# Mutating a minibinder against a Sel1 repeat protein

A tryptophan on one of the target's helices, alongside methionine, glutamine and leucine side chains, forms a largely nonpolar seat for a binder side chain. The target is a Sel1 repeat family protein from Alphaproteobacteria, possibly a single domain of it, and the binder is a helical miniprotein of 63 residues.

Target sequence: MVAFALAQPAFAAPLDDANAAYQRGNYAGAETILLPLAEGGNAYAQYRLGLVYLEATGEMRSPEEAAKWFESAALQGQPHAQYKLGILYVNGNGVPKDFVQAYMWLSLSTRHIAGSGSEAVRQRDLLVPRMSSSQLSDAKKLVRTWRPVKFDPDAVPQR

Starting binder: MSEEAERLFEEAFRELERKFDAGEAEFQDFVEFFRRMSAAGVKLTPEQYKRFFALFQRWRRAQ

Predicted structure:
Amino acid sequence: MVAFALAQPAFAAPLDDANAAYQRGNYAGAETILLPLAEGGNAYAQYRLGLVYLEATGEMRSPEEAAKWFESAALQGQPHAQYKLGILYVNGNGVPKDFVQAYMWLSLSTRHIAGSGSEAVRQRDLLVPRMSSSQLSDAKKLVRTWRPVKFDPDAVPQR
Amino acid sequence: MSEEAERLFEEAFRELERKFDAGEAEFQDFVEFFRRMSAAGVKLTPEQYKRFFALFQRWRRAQ
Repeated sequence: MVAFALAQPAFAAPLDDANAAYQRGNYAGAETILLPLAEGGNAYAQYRLGLVYLEATGEMRSPEEAAKWFESAALQGQPHAQYKLGILYVNGNGVPKDFVQAYMWLSLSTRHIAGSGSEAVRQRDLLVPRMSSSQLSDAKKLVRTWRPVKFDPDAVPQR
Repeated sequence: MSEEAERLFEEAFRELERKFDAGEAEFQDFVEFFRRMSAAGVKLTPEQYKRFFALFQRWRRAQ
């Protein structure tokens, strides 16, 4: 297994190749590898594809596309995508600014990152003074009620 | 996916669609959808997830 967040061993080698391309700044190469995996529902590939659209230069850079892919991964519980999406909502980058969603996604991302000193905790704490009491109450309720959805590519309808 | 699981998805999803079509859907309604699926032990098929996500993206753009 290449990383804990990878969905299946069969995807480990393409994800390693995509990560290598990304680290070298070859965002087009990373996109080519990641896109079919992300479209197939792989949450880690969706997170990495979001990074490609956020970090690329020129016409390839698209915070709107990044937000879309981060949202798909975040709904599946991918913690790094939840963190990135939270930051996008803090700043209104690719999505309309929304402190309630920002707080929720930053908070959820901490469930898989140990320690009170995590960057997600720091960013959430910086956000709180900018929120109304009703916004904070709403966000905390969302954190308590939220559950990750998992799609099951092996699920077959009985009929 | 069992026939019961498919029916539970369709019921919850149509309820969410009705709220969206009425202009009454809020982000909490999308969170509640997943809580209901989790409570019922329902894992979504790829097609069901695509349908949900398409509705969510339409809702987000309407904000």

Nothing here is measured in the laboratory: all structures and effects on binding are computed. Each mutant is built on the best design so far, the incumbent, and compared with it. Mutations are always in the binder, and the residues listed as their contacts are the target's.

## Tyr49→Met and Phe56→Leu

Both positions lie on the binder's third helix. Tyr49 hydrogen-bonds to the target's Ser72, including its backbone, and rests against Phe151, while Phe56 covers Glu71 and Leu75. The mutant comes out far behind in the prediction, with no reliable placement on the target. Methionine lacks the hydroxyl and leucine offers less surface than a ring, so either could be responsible.

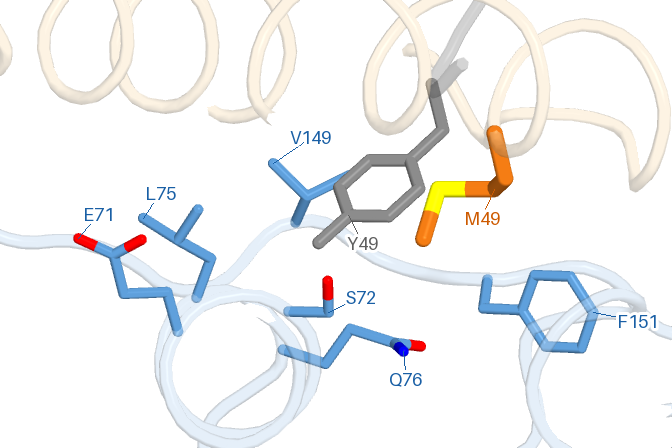
Tyr49→Met near the target's Ser72 and Phe151, with the old side chain gray, the new one orange and target residues blue. In every panel, a dashed line is a polar contact in that particular model; only those that persist from model to model count as bonds in the text.

## Phe27→Met and Phe53→Val

Phe27, on the second helix, occupies the seat formed by the target's Gln101, Met104, Trp105 and Leu142. Phe53, on the third, lies across Lys68, Glu71, Ser72 and Leu75. The pair is predicted to be severely damaging, and the binder's position becomes uncertain. Replacing both rings probably leaves too little nonpolar surface buried, though their shares cannot be separated.

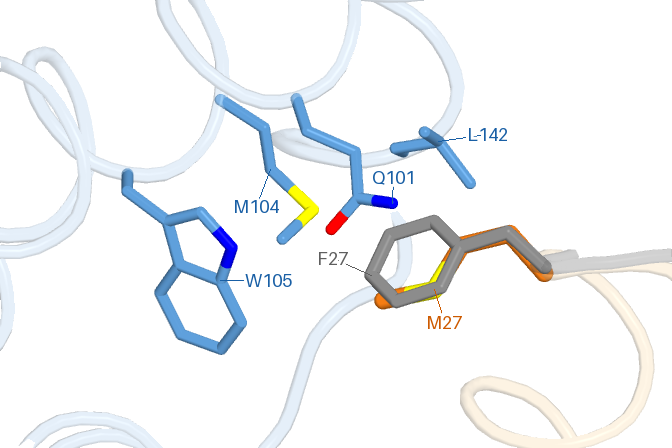
Phe27→Met among the target's Gln101, Met104, Trp105 and Leu142.

## Ser38→Tyr and Tyr49→Met

Ser38, on the second helix, touches the target's Arg147, and Tyr49 engages Ser72 and Phe151. The modelled interface deteriorates sharply, leaving no dependable docking arrangement. Methionine at 49 is common to this mutant and the first, which casts suspicion on it without isolating it.

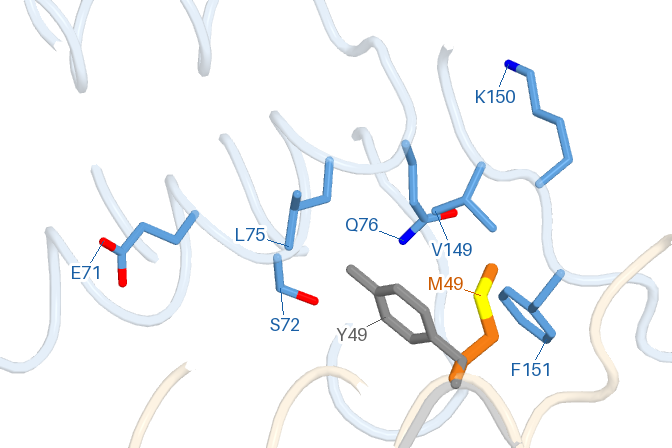
Tyr49→Met overlaid on the incumbent's pose, near the target's Ser72, Val149 and Phe151.

## Gln28→Phe and Phe34→Glu

On the second helix, Gln28 only grazes the target's Leu142, whereas Phe34 sits against Leu75 and Val149. This mutant is expected to be a much weaker binder, and no convincing complex emerges. A carboxylate facing aliphatic side chains would be costly to strip of water, although the new ring at 28 may also interfere.

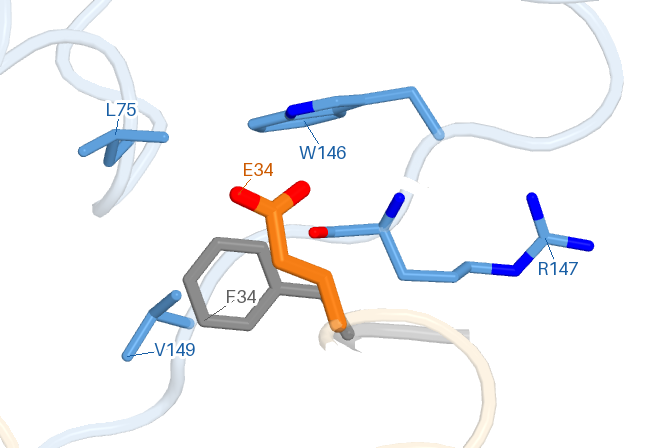
Phe34→Glu beside the target's Leu75 and Val149.

## Leu44→Val and Pro46→Glu

Leu44, in the loop between the second and third helices, touches the target's Val149 and makes backbone hydrogen bonds with Lys150 and Asp152. Pro46, early in the third helix, meets Phe151 and Pro153. The prediction puts the mutant far behind and cannot place it with confidence. Valine may shorten the loop's reach, or glutamate may be ill suited to the nonpolar patch. The starting design remains the incumbent.

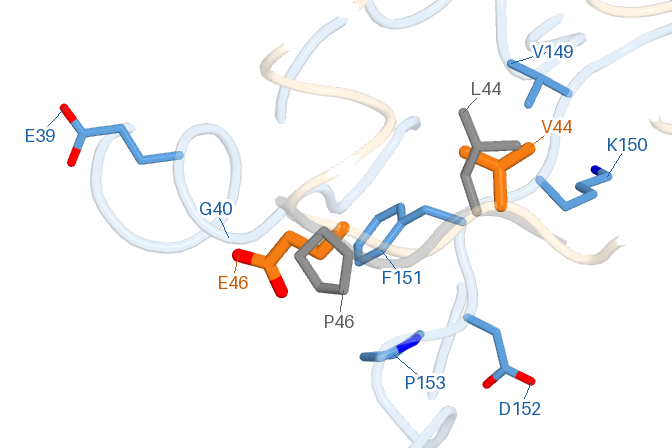
Leu44→Val and Pro46→Glu overlaid on the incumbent's pose, along the target's Val149 to Pro153.

## Phe34→Ala and Gln57→His

Phe34 contacts the target's Leu75 and Val149, and Gln57, on the third helix, hydrogen-bonds to Glu71. Here the modelled interface improves, and both mutations enter the incumbent.

Ala34 only brushes Arg147 and Val149, while His57 leans on Lys68 and hydrogen-bonds to Ser72. The binder's Phe52 now reaches Val149, and its Tyr49 leaves Ser72 for the target's Gly41 and Gln46. Removing a bulky ring may let the helices settle differently, but the histidine could equally account for the gain.

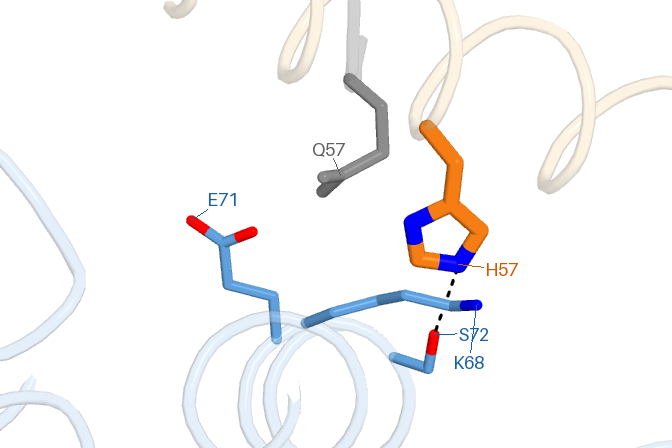
Gln57→His with the target's Lys68, Glu71 and Ser72.

## Pro46→Arg and Phe53→Trp

In the new incumbent, Pro46 touches the target's Phe151, Pro153 and Ala155, and Phe53 touches Ser72, Leu75 and Val149. The mutant falls well behind in the prediction. Arg46 retains only Phe151, Trp53 shifts to Lys68 and Ser72, and the binder's His57 loses its hydrogen bond. The indole may be too large to lie against Leu75, or arginine may be a poor partner for a nonpolar patch.

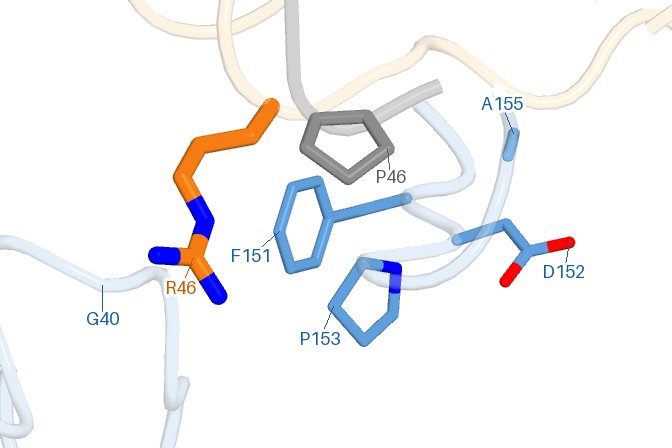
Pro46→Arg near the target's Phe151, Pro153 and Ala155.

## Phe27→Tyr and Lys43→Thr

Phe27 fills the seat at the target's Trp105, and Lys43, in the binder's loop, runs along Lys150 and Asp152. These mutations are predicted to be highly damaging, with no settled binding mode. Tyrosine may push a hydroxyl into a snug nonpolar space, while threonine gives up a long, positive side chain beside an aspartate.

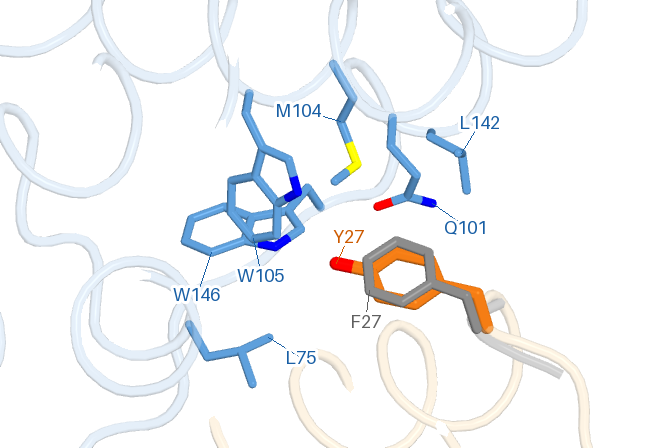
Phe27→Tyr near the target's Met104, Trp105 and Leu142.

## Val31→Phe

Val31, a helical turn beyond Phe27, touches the target's Leu142 and Trp146. With this single mutation the design is expected to bind much more weakly. The ring keeps those neighbours and adds Leu75, Met104 and Trp105, while the binder's Phe53 loses Val149. The added contacts do not explain the decline. One possibility is that the ring crowds the space beside Phe27.

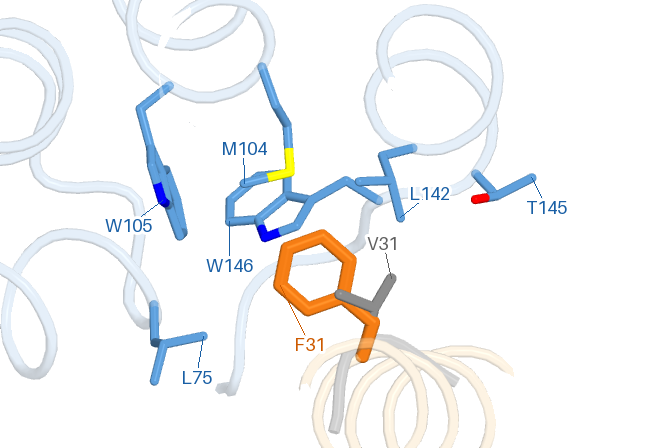
Val31→Phe with the target's Leu75, Met104, Trp105, Leu142 and Trp146.

## Leu44→Asn and Phe52→Met

Leu44 in the loop and Phe52 on the third helix both touch the target's Val149, and Leu44 also pairs with the target's backbone. The modelled interface deteriorates so far that no trustworthy pose remains. A polar asparagine and a flexible methionine probably cover the valine less well, and may also loosen the binder's own packing.

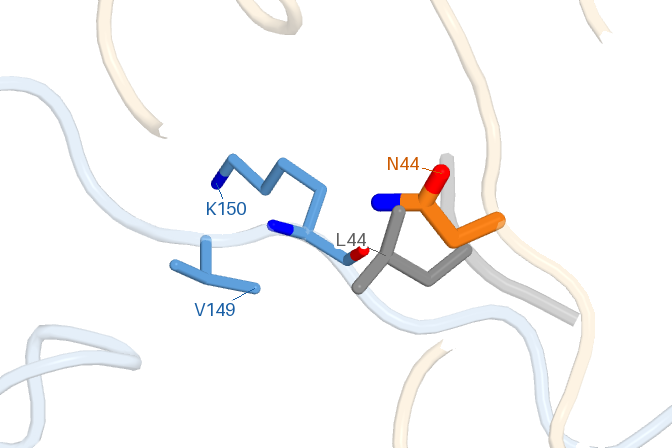
Leu44→Asn overlaid on the incumbent's pose, beside the target's Val149 and Lys150.

## Ala34→Arg and Phe56→Ile

Ala34 makes only glancing contact with the target's Arg147 and Val149, while Phe56 lies over Glu71 and Leu75. The result is far behind in the prediction and has no well-defined position on the target. Arginine brings bulk and like charge toward Arg147, and isoleucine lacks the ring's flat face. Either is a plausible cause.

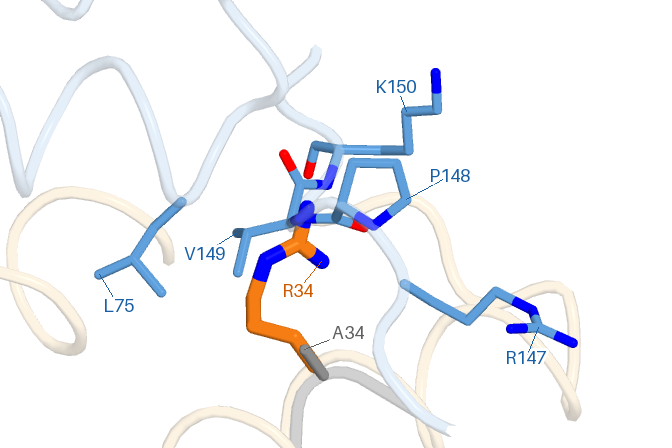
Ala34→Arg overlaid on the incumbent's pose, near the target's Leu75, Arg147 and Val149.

## Phe27→Tyr and Pro46→Ser

Phe27 sits against the target's Trp105 and its neighbours, and Pro46 against Phe151, Pro153 and Ala155. Much weaker binding is expected, and the complex is not modelled with any certainty. Tyrosine at 27 has now fared badly with different partners, which suggests the hydroxyl is unwelcome, though serine's loss of nonpolar surface could contribute.

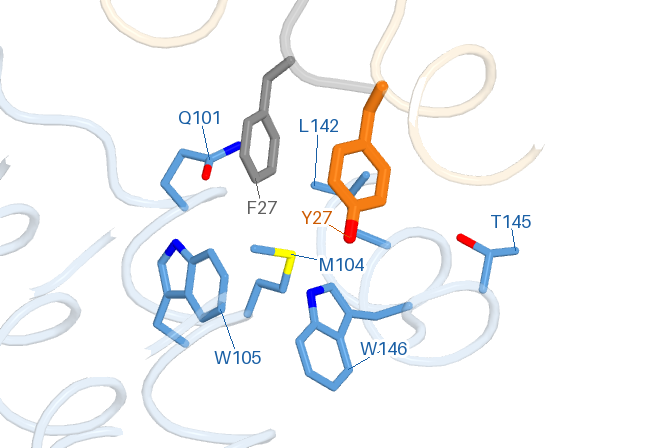
Phe27→Tyr with the target's Gln101, Met104, Trp105 and Leu142.

## Ser38→Tyr and Ala39→Glu

Late in the second helix, Ser38 touches the target's Arg147, and Ala39 has no consistent partner. The pair is predicted to be advantageous and is carried forward.

Tyr38 extends along Arg147, Pro148 and Lys150, and Glu39 forms a salt bridge with Arg147. The binder's Arg35 also comes to rest on that arginine. A ring suits proline and the aliphatic stems of basic residues, and an acid complements their charge, so both mutations may help. Tyr38 is evidently acceptable here, which points further toward Met49 as the problem in their earlier pairing.

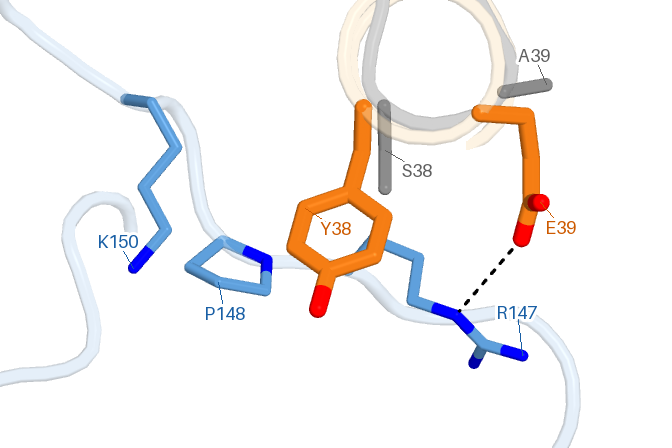
Ser38→Tyr and Ala39→Glu with the target's Arg147, Pro148 and Lys150.

## Pro46→Ile

Pro46 contacts the target's Phe151 and Pro153. The isoleucine mutant comes out ahead in the prediction and becomes the incumbent. Ile46 keeps Phe151 and exchanges Pro153 for Gly40. The binder's Tyr49 returns to its hydrogen bonds with Ser72 and also touches Val149, while Arg60 loses a hydrogen bond to Tyr89. The larger aliphatic side chain probably fills the space between Gly40 and Phe151 better.

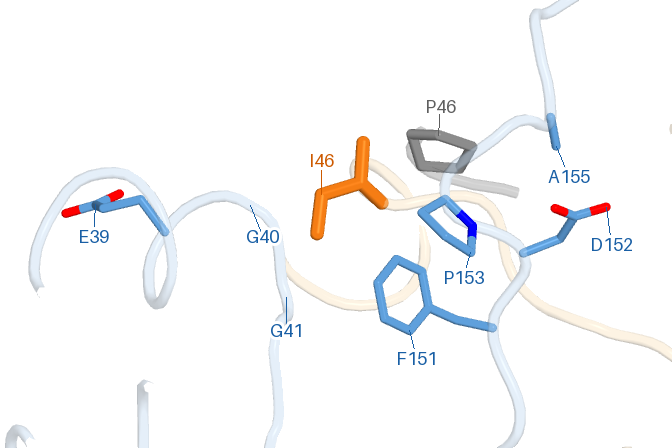
Pro46→Ile near the target's Gly40, Phe151 and Pro153.

## Ile46→Glu

Ile46 spans the target's Gly40 and Phe151. Glutamate here is predicted to be strongly damaging. It retains Phe151 but loses Gly40, and the binder's Tyr49 swings from Ser72 back to the target's Gly41 and Gln46. The likely reason is that this patch prefers hydrocarbon to charge, in keeping with the earlier mutants carrying glutamate, arginine or serine here.

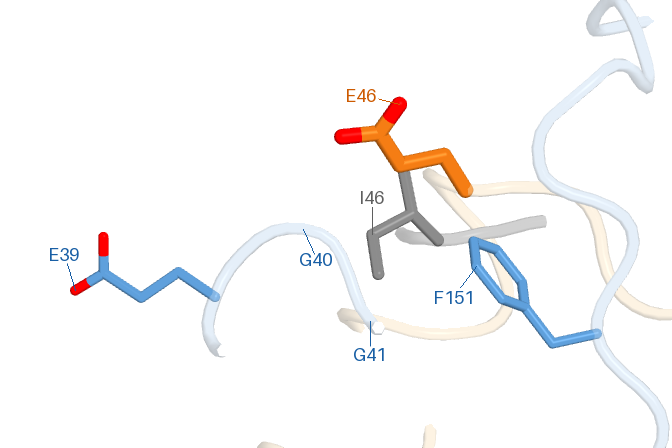
Ile46→Glu with the target's Glu39, Gly40, Gly41 and Phe151.

## Val31→Phe with Tyr38, Glu39 and Ile46 in place

Val31 still touches the target's Leu142 and Trp146. Once more the modelled interface deteriorates greatly. Phe31 adds Met104 and Trp105, and the binder's Arg35 loses Thr145. A similar outcome in two backgrounds suggests a size limit at this position, although the contacts alone do not reveal one.

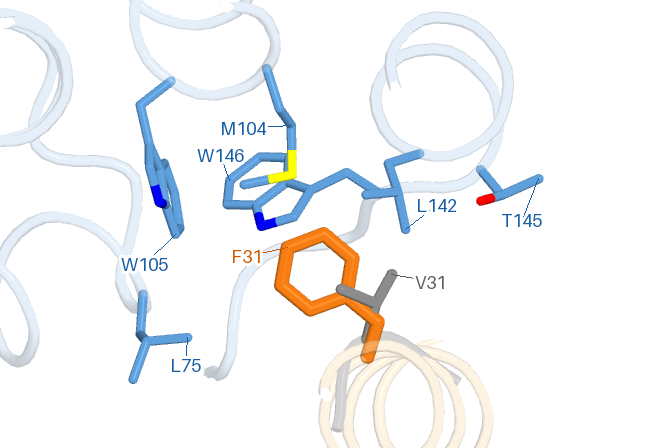
Val31→Phe among the target's Met104, Trp105, Leu142 and Trp146.

## Phe27→Asn

Phe27 is in contact with the target's Gln101, Met104, Trp105 and Leu142. The asparagine mutant is expected to be a far weaker binder. Asn27 hydrogen-bonds to Gln101 and keeps Leu142, but no longer reaches Met104 or Trp105. New polar contacts, including one from the binder's Gln28 to Thr145, apparently cannot repay the loss of a buried ring.

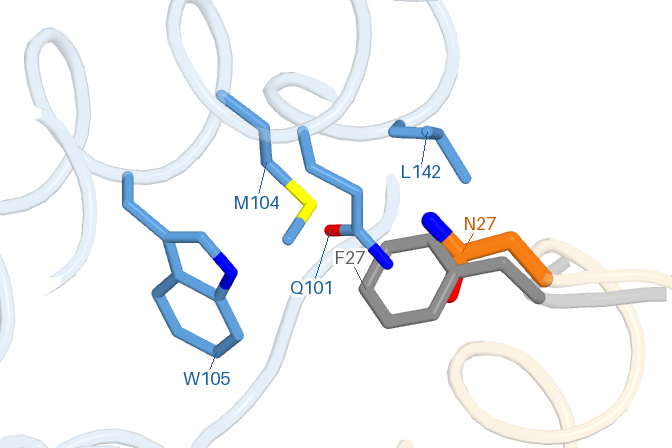
Phe27→Asn facing the target's Gln101, Met104, Trp105 and Leu142.

## Arg60→Lys

Arg60, late in the third helix, forms a salt bridge with the target's Glu71 and lies against both it and Val95. Although the charge is preserved, the mutant comes out far behind in the prediction. Lys60 keeps the salt bridge and hydrogen-bonds to Tyr89, but loses the close packing, and the binder's Tyr49 leaves Ser72 and Val149. Arginine's flat guanidinium group probably supplies a fit that lysine cannot.

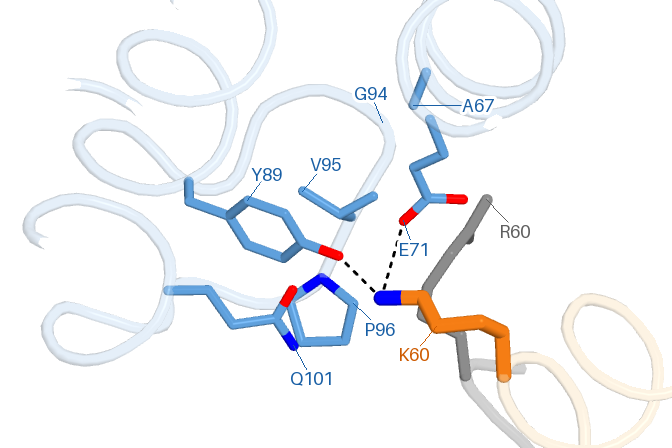
Arg60→Lys near the target's Glu71, Tyr89 and Val95.

## What the target wants from a binder

The best design overall is the Pro46→Ile mutant, which also carries Phe34→Ala, Ser38→Tyr, Ala39→Glu and Gln57→His. It comes out far ahead of the start in the prediction, with a confidently modelled interface.

Final binder: MSEEAERLFEEAFRELERKFDAGEAEFQDFVEFARRMYEAGVKLTIEQYKRFFALFHRWRRAQ

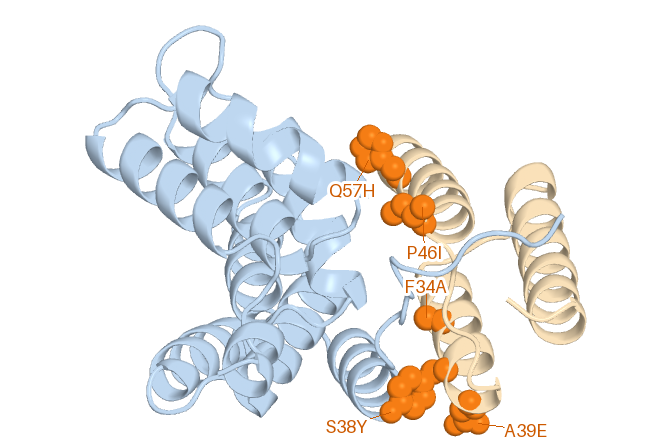
The final complex, with the target pale blue, the binder pale orange and side chains that differ from the start as orange spheres.

Single mutations give the clearest guidance. The predictions favor phenylalanine at binder position 27 against the target's Met104 and Trp105, with a compact valine at 31 beside Leu142 and Trp146. They also favor isoleucine at 46 between Gly40 and Phe151, and arginine at 60 against Glu71 and Val95.

Evidence from paired mutations is less certain. It supports keeping the binder's Tyr49, Phe52, Phe53 and Phe56 as an aromatic face over the target's Ser72, Leu75 and Val149, and keeping Lys43 and Leu44 where the loop pairs with the backbone of Lys150 and Asp152. The binder's Ala34 and His57 are favored together, as are its Tyr38 and Glu39 beside the target's Arg147, although that salt bridge does not persist in the final model.

The predictions argue against a polar side chain at 27, a bulky ring at 31, an acid at 46 and lysine at 60, and more tentatively against charge at 34. On this target, they reward nonpolar side chains of the appropriate size over extra contacts or a matching charge alone.